The target is a bacterial protein annotated as an enoyl-CoA hydratase. Its binding site is a patch of helices bordered by a strand and loops, and the binder is a 65-residue helical miniprotein.

Target sequence: MTNGYVAFLLPRSWQEKMTARLDGGRFCHCELMFEQNDDGTWKTVSSLPKTGVRLRHVTLEGSHWVKVPVVVDADLCKAWYALHTGQNYDWLGLVTTKLPFINGHKGKWFCSELVAALLGLSNAGSYGIEDLYRYVKQ

Starting binder, the first running best: QRERRFQSPEAQARLIESLLEQLARIVASGKPKDKALAEAILRVIMSRSPEHRETAREILEELRR

Here is the predicted structure of the unmutated complex.
Amino acid sequence: MTNGYVAFLLPRSWQEKMTARLDGGRFCHCELMFEQNDDGTWKTVSSLPKTGVRLRHVTLEGSHWVKVPVVVDADLCKAWYALHTGQNYDWLGLVTTKLPFINGHKGKWFCSELVAALLGLSNAGSYGIEDLYRYVKQ
Amino acid sequence: QRERRFQSPEAQARLIESLLEQLARIVASGKPKDKALAEAILRVIMSRSPEHRETAREILEELRR
Repeated sequence: MTNGYVAFLLPRSWQEKMTARLDGGRFCHCELMFEQNDDGTWKTVSSLPKTGVRLRHVTLEGSHWVKVPVVVDADLCKAWYALHTGQNYDWLGLVTTKLPFINGHKGKWFCSELVAALLGLSNAGSYGIEDLYRYVKQ
Repeated sequence: QRERRFQSPEAQARLIESLLEQLARIVASGKPKDKALAEAILRVIMSRSPEHRETAREILEELRR
């Protein structure tokens, strides 16, 4: 188990503000920073509209990122990414995470669903971005 | 000031179960893109989770056939 962060992005563009509005919260995106590299960057995983499931080596610095400290299993996160890399972004997740009868779509990932899964939350497909923030912040 | 870090109860077990489900599907399909990667993941699971060790071993045996 290692120390990491869930990074929540405050919207800036009109499209990002619309995403936050549809999510019903203050954020338009989230990512899991699960392991720090020797150079100070973080292995960071999320699902993005154009790439789907993606790992980046970044710092996510700036006032538009709100970081919530978490504990993760970095080796299992790497294993998860290796098995799910290339899976598509779940555009329906922006809507389906708000519906009580829908558990998301297998093989596709909205950013908050992905992070919830890696945190080991039950019913990960039901977490929207604001829902996830409130749950991990408590 | 606050030093608390969120950690879900049973997080490791749920993540391991999700990984095992994915690995079983990969092996059953007969199209493992990276057998060495799948074997490495199964070995990590067996070493970390006595609860899941037998399931992981069964998948590893099938992968090697």

No experiment stands behind these structures or outcomes; all are computed predictions. Every replacement is in the binder.

## Trial 1

Does replacing Arg14 with Tyr, Gln22 with Glu, Leu37 with Met and Ile41 with Thr damage the interface? Yes, predicted binding suffers greatly, and no reliable pose emerges. Arg14 normally hydrogen-bonds to the target's Gly120 backbone, Gln22 meets its His84, and Leu37 and Ile41 cover its Ala79, Ala82 and Leu83. Polar Thr may suit that greasy patch poorly, but blame cannot be assigned.

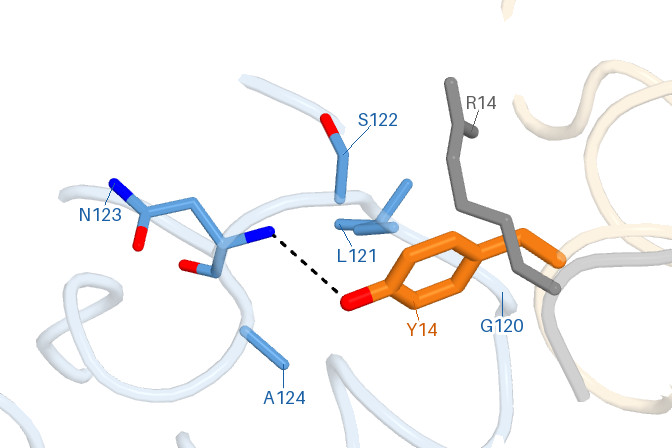
Arg14 to Tyr near target Gly120 and Ser122, with the old side chain gray, the new orange and target residues blue. The close-ups each come from a single predicted structure, whose polar contacts are dashed; the description keeps to bonds found in a majority of the models.

## Trial 2

If Arg5 to Gly, Gln7 to Leu and Val44 to Leu were the only differences, would binding remain the same? No, it is predicted to increase, and all are kept. The pose shifts: Gly5 gives up arginine's contacts around target Val70 for a backbone hydrogen bond to target Tyr135, and Phe6 loses its backbone pairing. Leu7 offers target Val71 a nonpolar partner, while Leu44 reaches target Asp75 and Leu76, the latter only grazed by valine.

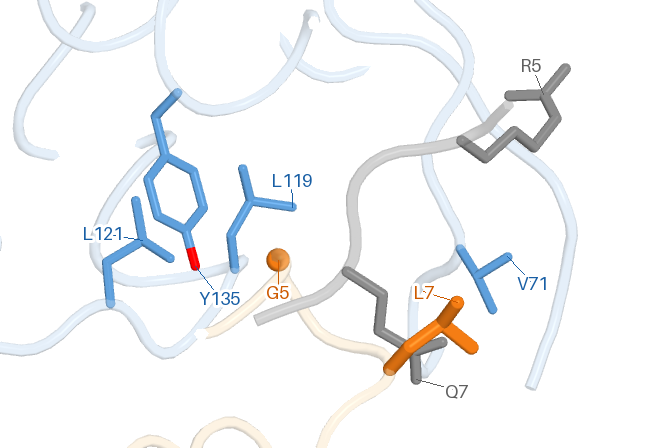
Arg5 to Gly and Gln7 to Leu near target Val71 and Tyr135, the old binder overlaid on the new pose.

## Trial 3

How would you classify binding after Phe6 to Tyr, Leu37 to Lys and Leu44 to Met? About unchanged in the model, so the running best stands. Tyr6 only brushes target Val71, as Phe did. Lys37 still meets target Ala82, and Met44 keeps target Leu76 but loses Asp75. Their long carbon chains may stand in for leucine.

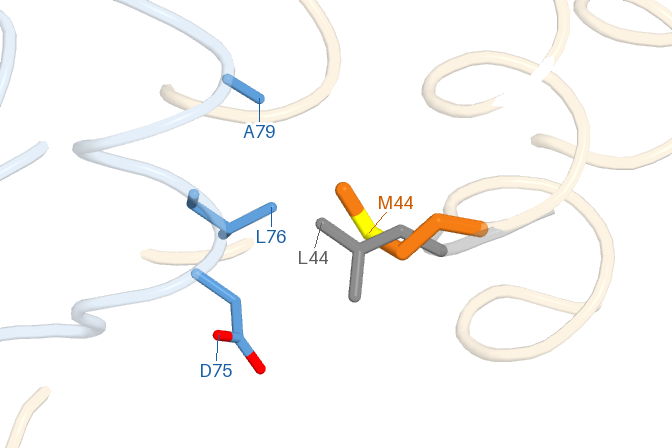
Leu44 to Met beside target Asp75 and Leu76.

## Trial 4

Do Glu3 to Arg and Arg14 to Gln leave the target bound more firmly? No, less firmly by prediction, so both are dropped. Position 3 loses its backbone hydrogen bond to target Tyr135. Gln14 still touches target Gly120 but loses the hydrogen bond there and the contact with Ser122, perhaps because it is shorter.

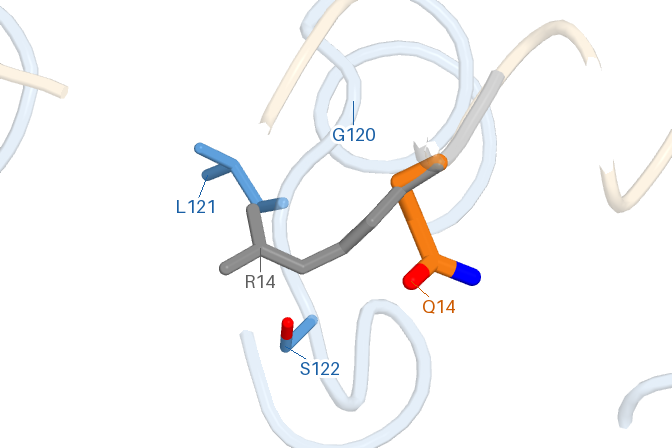
Arg14 to Gln beside target Gly120 and Ser122.

## Trial 5

Do Arg4 to Pro and Gln22 to Arg make the binder bind better? Yes, predicted binding goes up, and both carry forward. Pro4 gives up a backbone hydrogen bond to target Tyr135. Arg22 trades glutamine's hydrogen bond with target His84 for one to the Leu83 backbone and lies against both residues, which may outweigh that loss.

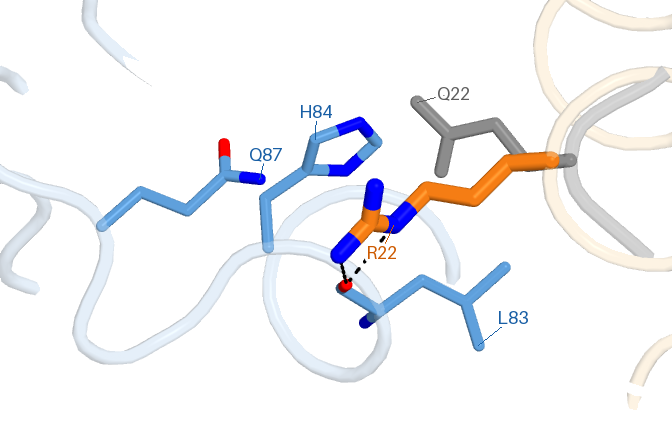
Gln22 to Arg beside target Leu83 and His84.

## Trial 6

Do Ala11 to Val and Leu37 to Met strengthen or weaken the complex? They weaken the modelled complex sharply, leaving its pose uncertain, and are discarded. Ala11 sits against target Gly120, where branched valine may not fit. Leu37 touches target Ala82, and since Met37 also appeared in trial 1, it remains a suspect.

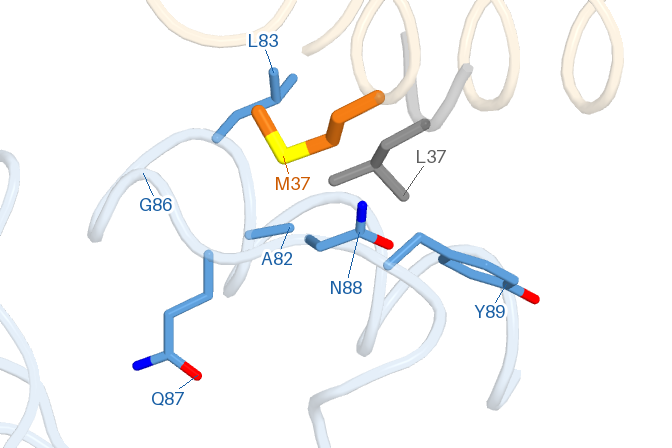
Leu37 to Met near target Ala82 and Leu83.

## Trial 7

Would Phe6 to Tyr, Leu7 to Tyr and Ile16 to Val harm the interface? Yes, predicted binding suffers, and none is kept. Tyr6 sits closer to target Val71, but Tyr7 merely skims target Met1, where leucine nestled among Met1, Val71, Val72 and Asp73. Smaller Val16 nearly loses target Leu76. Looser packing probably explains the decline.

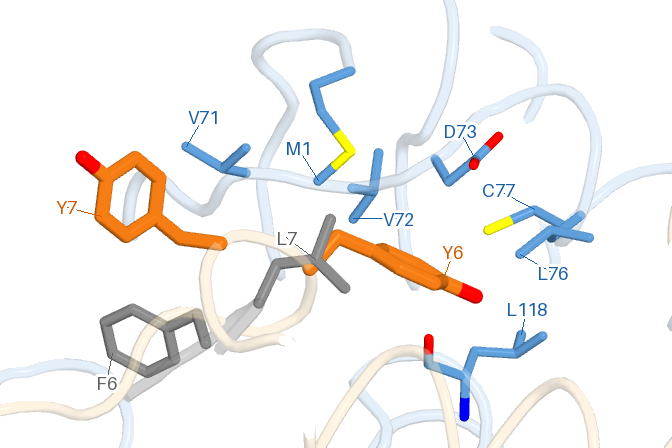
Leu7 to Tyr and Phe6 to Tyr near target Met1, Val71 and Asp73.

## Trial 8

With only Arg14 to Tyr and Leu44 to Phe, would binding stay the same? No, it is predicted to fall steeply, with no trustworthy pose, and the running best stays. Tyr14 may be unable to copy arginine's hydrogen bond to target Gly120, and rigid Phe44 may crowd target Asp75 and Leu76, where leucine fits.

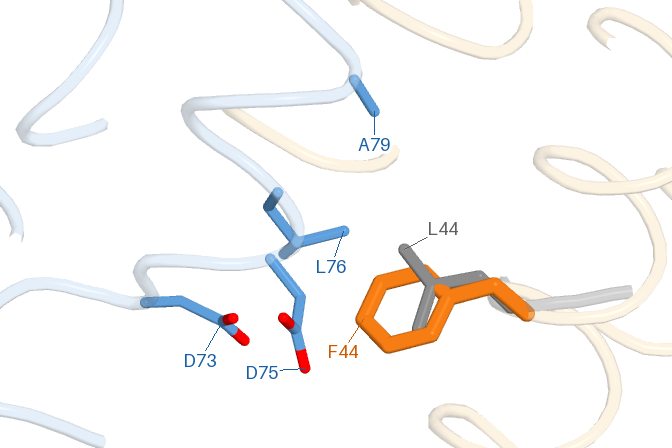
Leu44 to Phe near target Asp75 and Leu76, the variant overlaid on the earlier pose.

## Trial 9

Is binding increased, decreased or unchanged by Phe6 to Glu and Arg48 to Lys? Essentially unchanged, as computed, so neither is adopted. Glu6 stays at the fringe of target Val71, as Phe did. Lys48 preserves the salt bridges to target Asp73 and Asp75 and adds contact with Leu76, while the binder's Leu44 loses it.

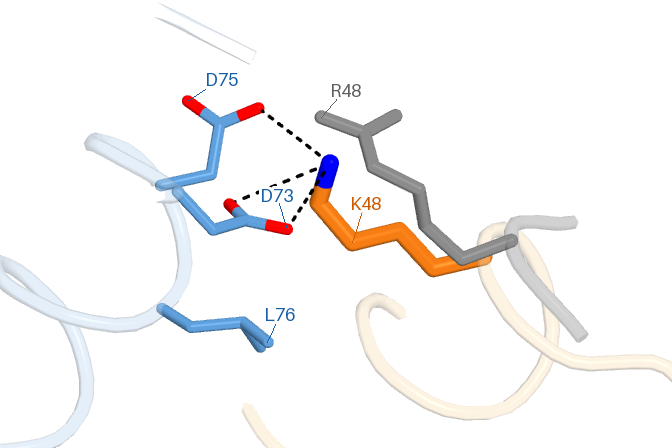
Arg48 to Lys beside target Asp73, Asp75 and Leu76.

## Trial 10

I'm curious whether Ala11 to Gly and Arg48 to Lys hold the target more firmly. Do they? Yes, the prediction is firmer, and both are kept. Lys48 again bridges the target's aspartates. Gly11 hardly meets target Gly120, while Leu7 gains a backbone hydrogen bond with target Val71 and contact with Leu119. Since Lys48 brought no gain alongside Glu6, removing alanine's methyl may be what lets the loop settle.

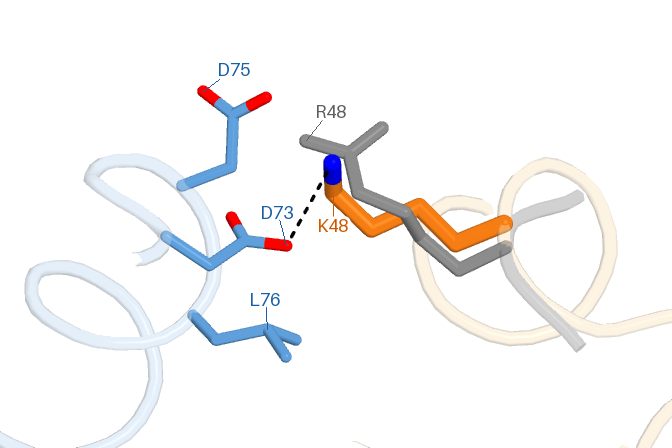
Arg48 to Lys near target Asp73 and Asp75.

## Trial 11

Do Gln12 to Glu, Leu15 to Ile and Ile16 to Leu improve binding? No, predicted binding is far worse, no dependable pose appears, and all are dropped. Gln12 hydrogen-bonds to target Asp73, which glutamate would probably repel. Leu15 and Ile16 both rest on target Leu76, so altered branching could also spoil the fit.

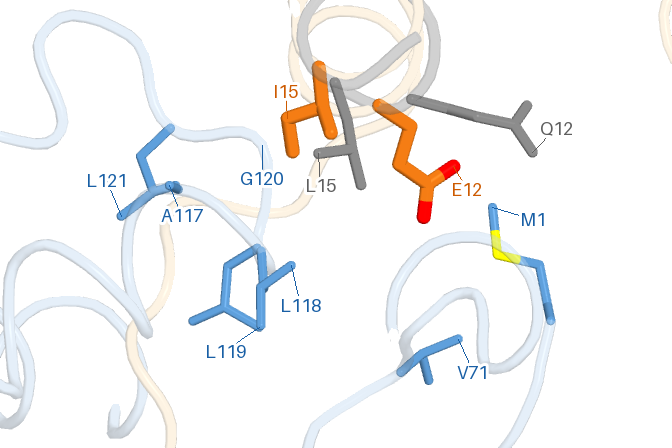
Leu15 to Ile and Gln12 to Glu near target Met1 and Leu118, the variant overlaid on the earlier pose.

## Trial 12

Is the complex stronger or weaker with Arg2 to Thr and Leu7 to His? Weaker in the model, so neither stays. Position 2 has no lasting contact either way. His7 touches target Met1 and Val71 but loses the backbone hydrogen bond and contacts with Val72, Asp73 and Leu119, suggesting that a polar ring fits poorly.

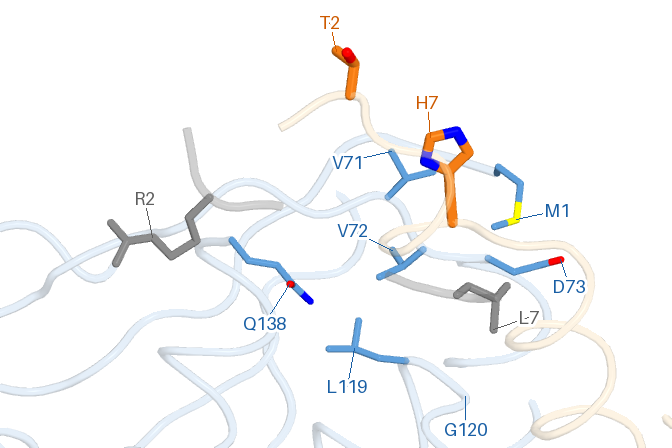
Leu7 to His and Arg2 to Thr, with target Met1, Val71 and Gln138.

## Trial 13

Can you tell me whether Arg2 to Lys and Arg22 to Ala damage the interface? Yes, binding is expected to suffer, and both are set aside. Position 2 remains unengaged. Ala22 cannot reach as arginine does, losing the hydrogen bond to target Leu83 and the contact with His84, the likely cause.

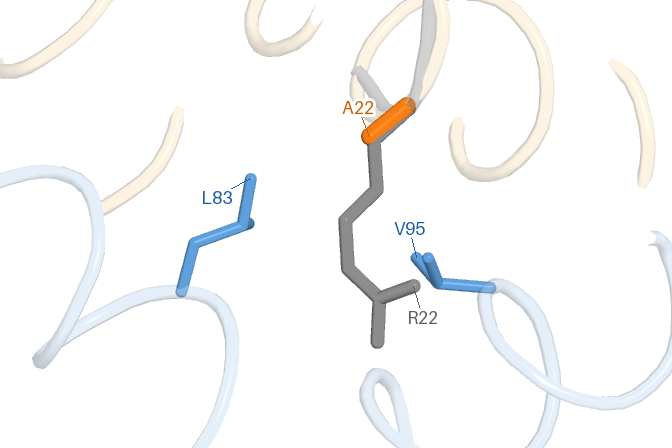
Arg22 to Ala near target Leu83, the old binder overlaid on the new pose.

## Trial 14

Would binding hold steady with Leu7 to Lys, Gln12 to Tyr, Arg14 to Leu and Leu44 to Arg? No, it drops heavily in the prediction, the pose is unresolved, and none is kept. Lys7 brings charge near target Met1 and Val72, Tyr12 adds bulk by target Asp73, and Leu14's side chain cannot hydrogen-bond to target Gly120. Arg44 might suit target Asp75, but the effects cannot be separated.

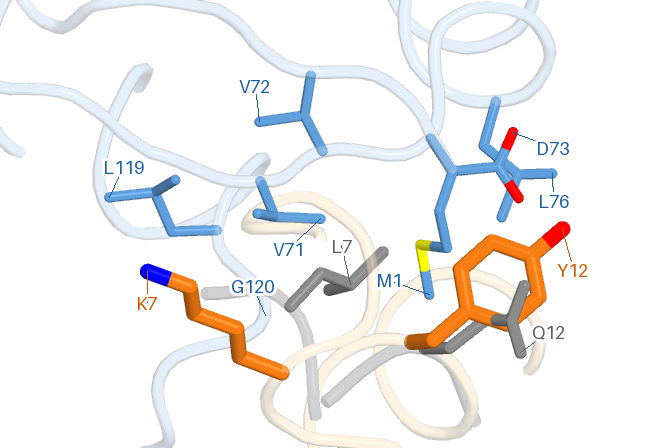
Leu7 to Lys and Gln12 to Tyr near target Val71 and Asp73, the variant overlaid on the earlier pose.

## Trial 15

How would you classify binding after Phe6 to Val, Leu19 to Ile, Arg25 to Glu and Glu51 to Ala? Increased, by prediction, and all carry forward. Val6 rests on target Val71, which Phe only brushed. Ile19 exchanges target Ala79 for Leu76 while keeping Trp80, which the binder's Leu15 now touches too. Glu25 removes a likely repulsion from target Lys106, and position 51 stays out of contact. No single replacement can claim the gain.

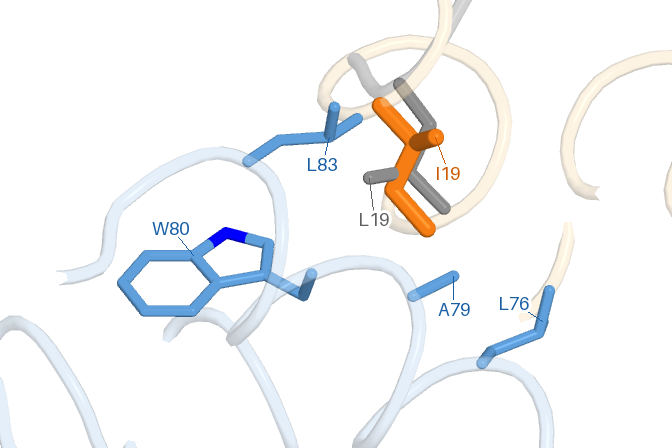
Leu19 to Ile beside target Leu76, Ala79 and Trp80.

## Trial 16

Is the target held more firmly after Arg2 to Val and Leu7 to Phe? No, less firmly as modelled, so both are dropped. Position 2 still makes no stable contact. Phe7 reaches target Val71 and Leu119 but loses Val72, and the backbone hydrogen bonds from Gly5 and position 7 to target Val71 disappear. The ring probably displaces the loop.

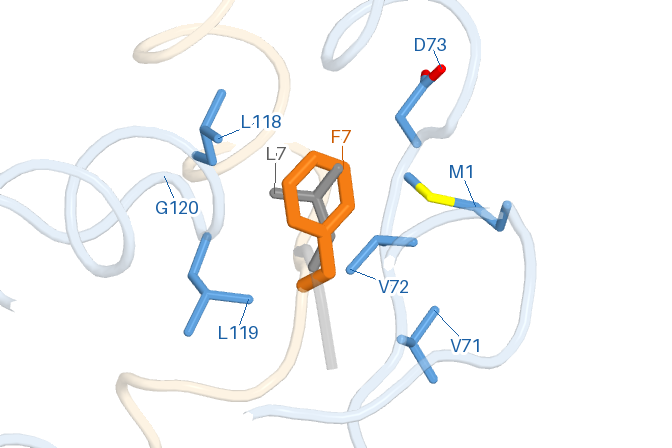
Leu7 to Phe among target Met1, Val71 and Leu119.

## What this target wants

The overall best comes from trial 15 and is predicted to bind far better than the start, in a confidently modelled pose.

Final binder: QREPGVLSPEGQARLIESILERLAEIVASGKPKDKALAEAILRLIMSKSPAHRETAREILEELRR

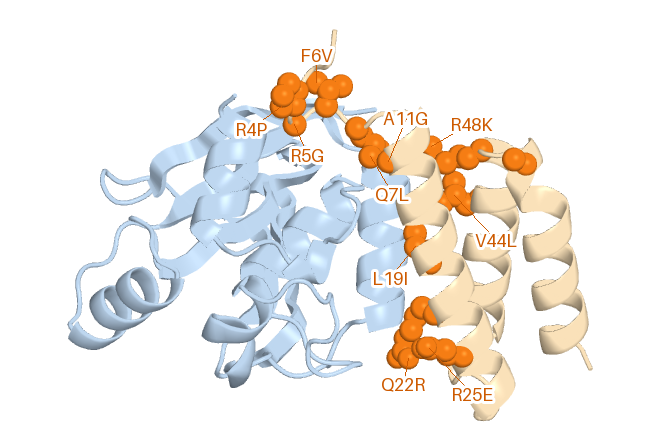
The final complex, target pale blue and binder pale orange, with side chains differing from the start as orange spheres.

The predictions favor a binder loop that pairs with the target's Val71 backbone through Gly5 and Leu7, with tiny Gly11 nearby. They favor aliphatic side chains at binder positions 15, 16, 19, 23, 41 and 44, covering the target's helical face around Leu76, Trp80 and Leu83.

Polar binder residues surround that core: neutral Gln12 donates to target Asp73, Arg14 and Arg22 reach the backbone at target Gly120 and Leu83, and a positive charge at 48 pairs with target Asp73 and Asp75. Position 6 tolerates variety.

The predictions disfavor rings at binder position 7, shorter side chains at 22 and replacing Arg14. More tentatively, they argue against bulk at 11, an acid at 12 and Met at 37. Every trial combines replacements, so each of these preferences is an inference.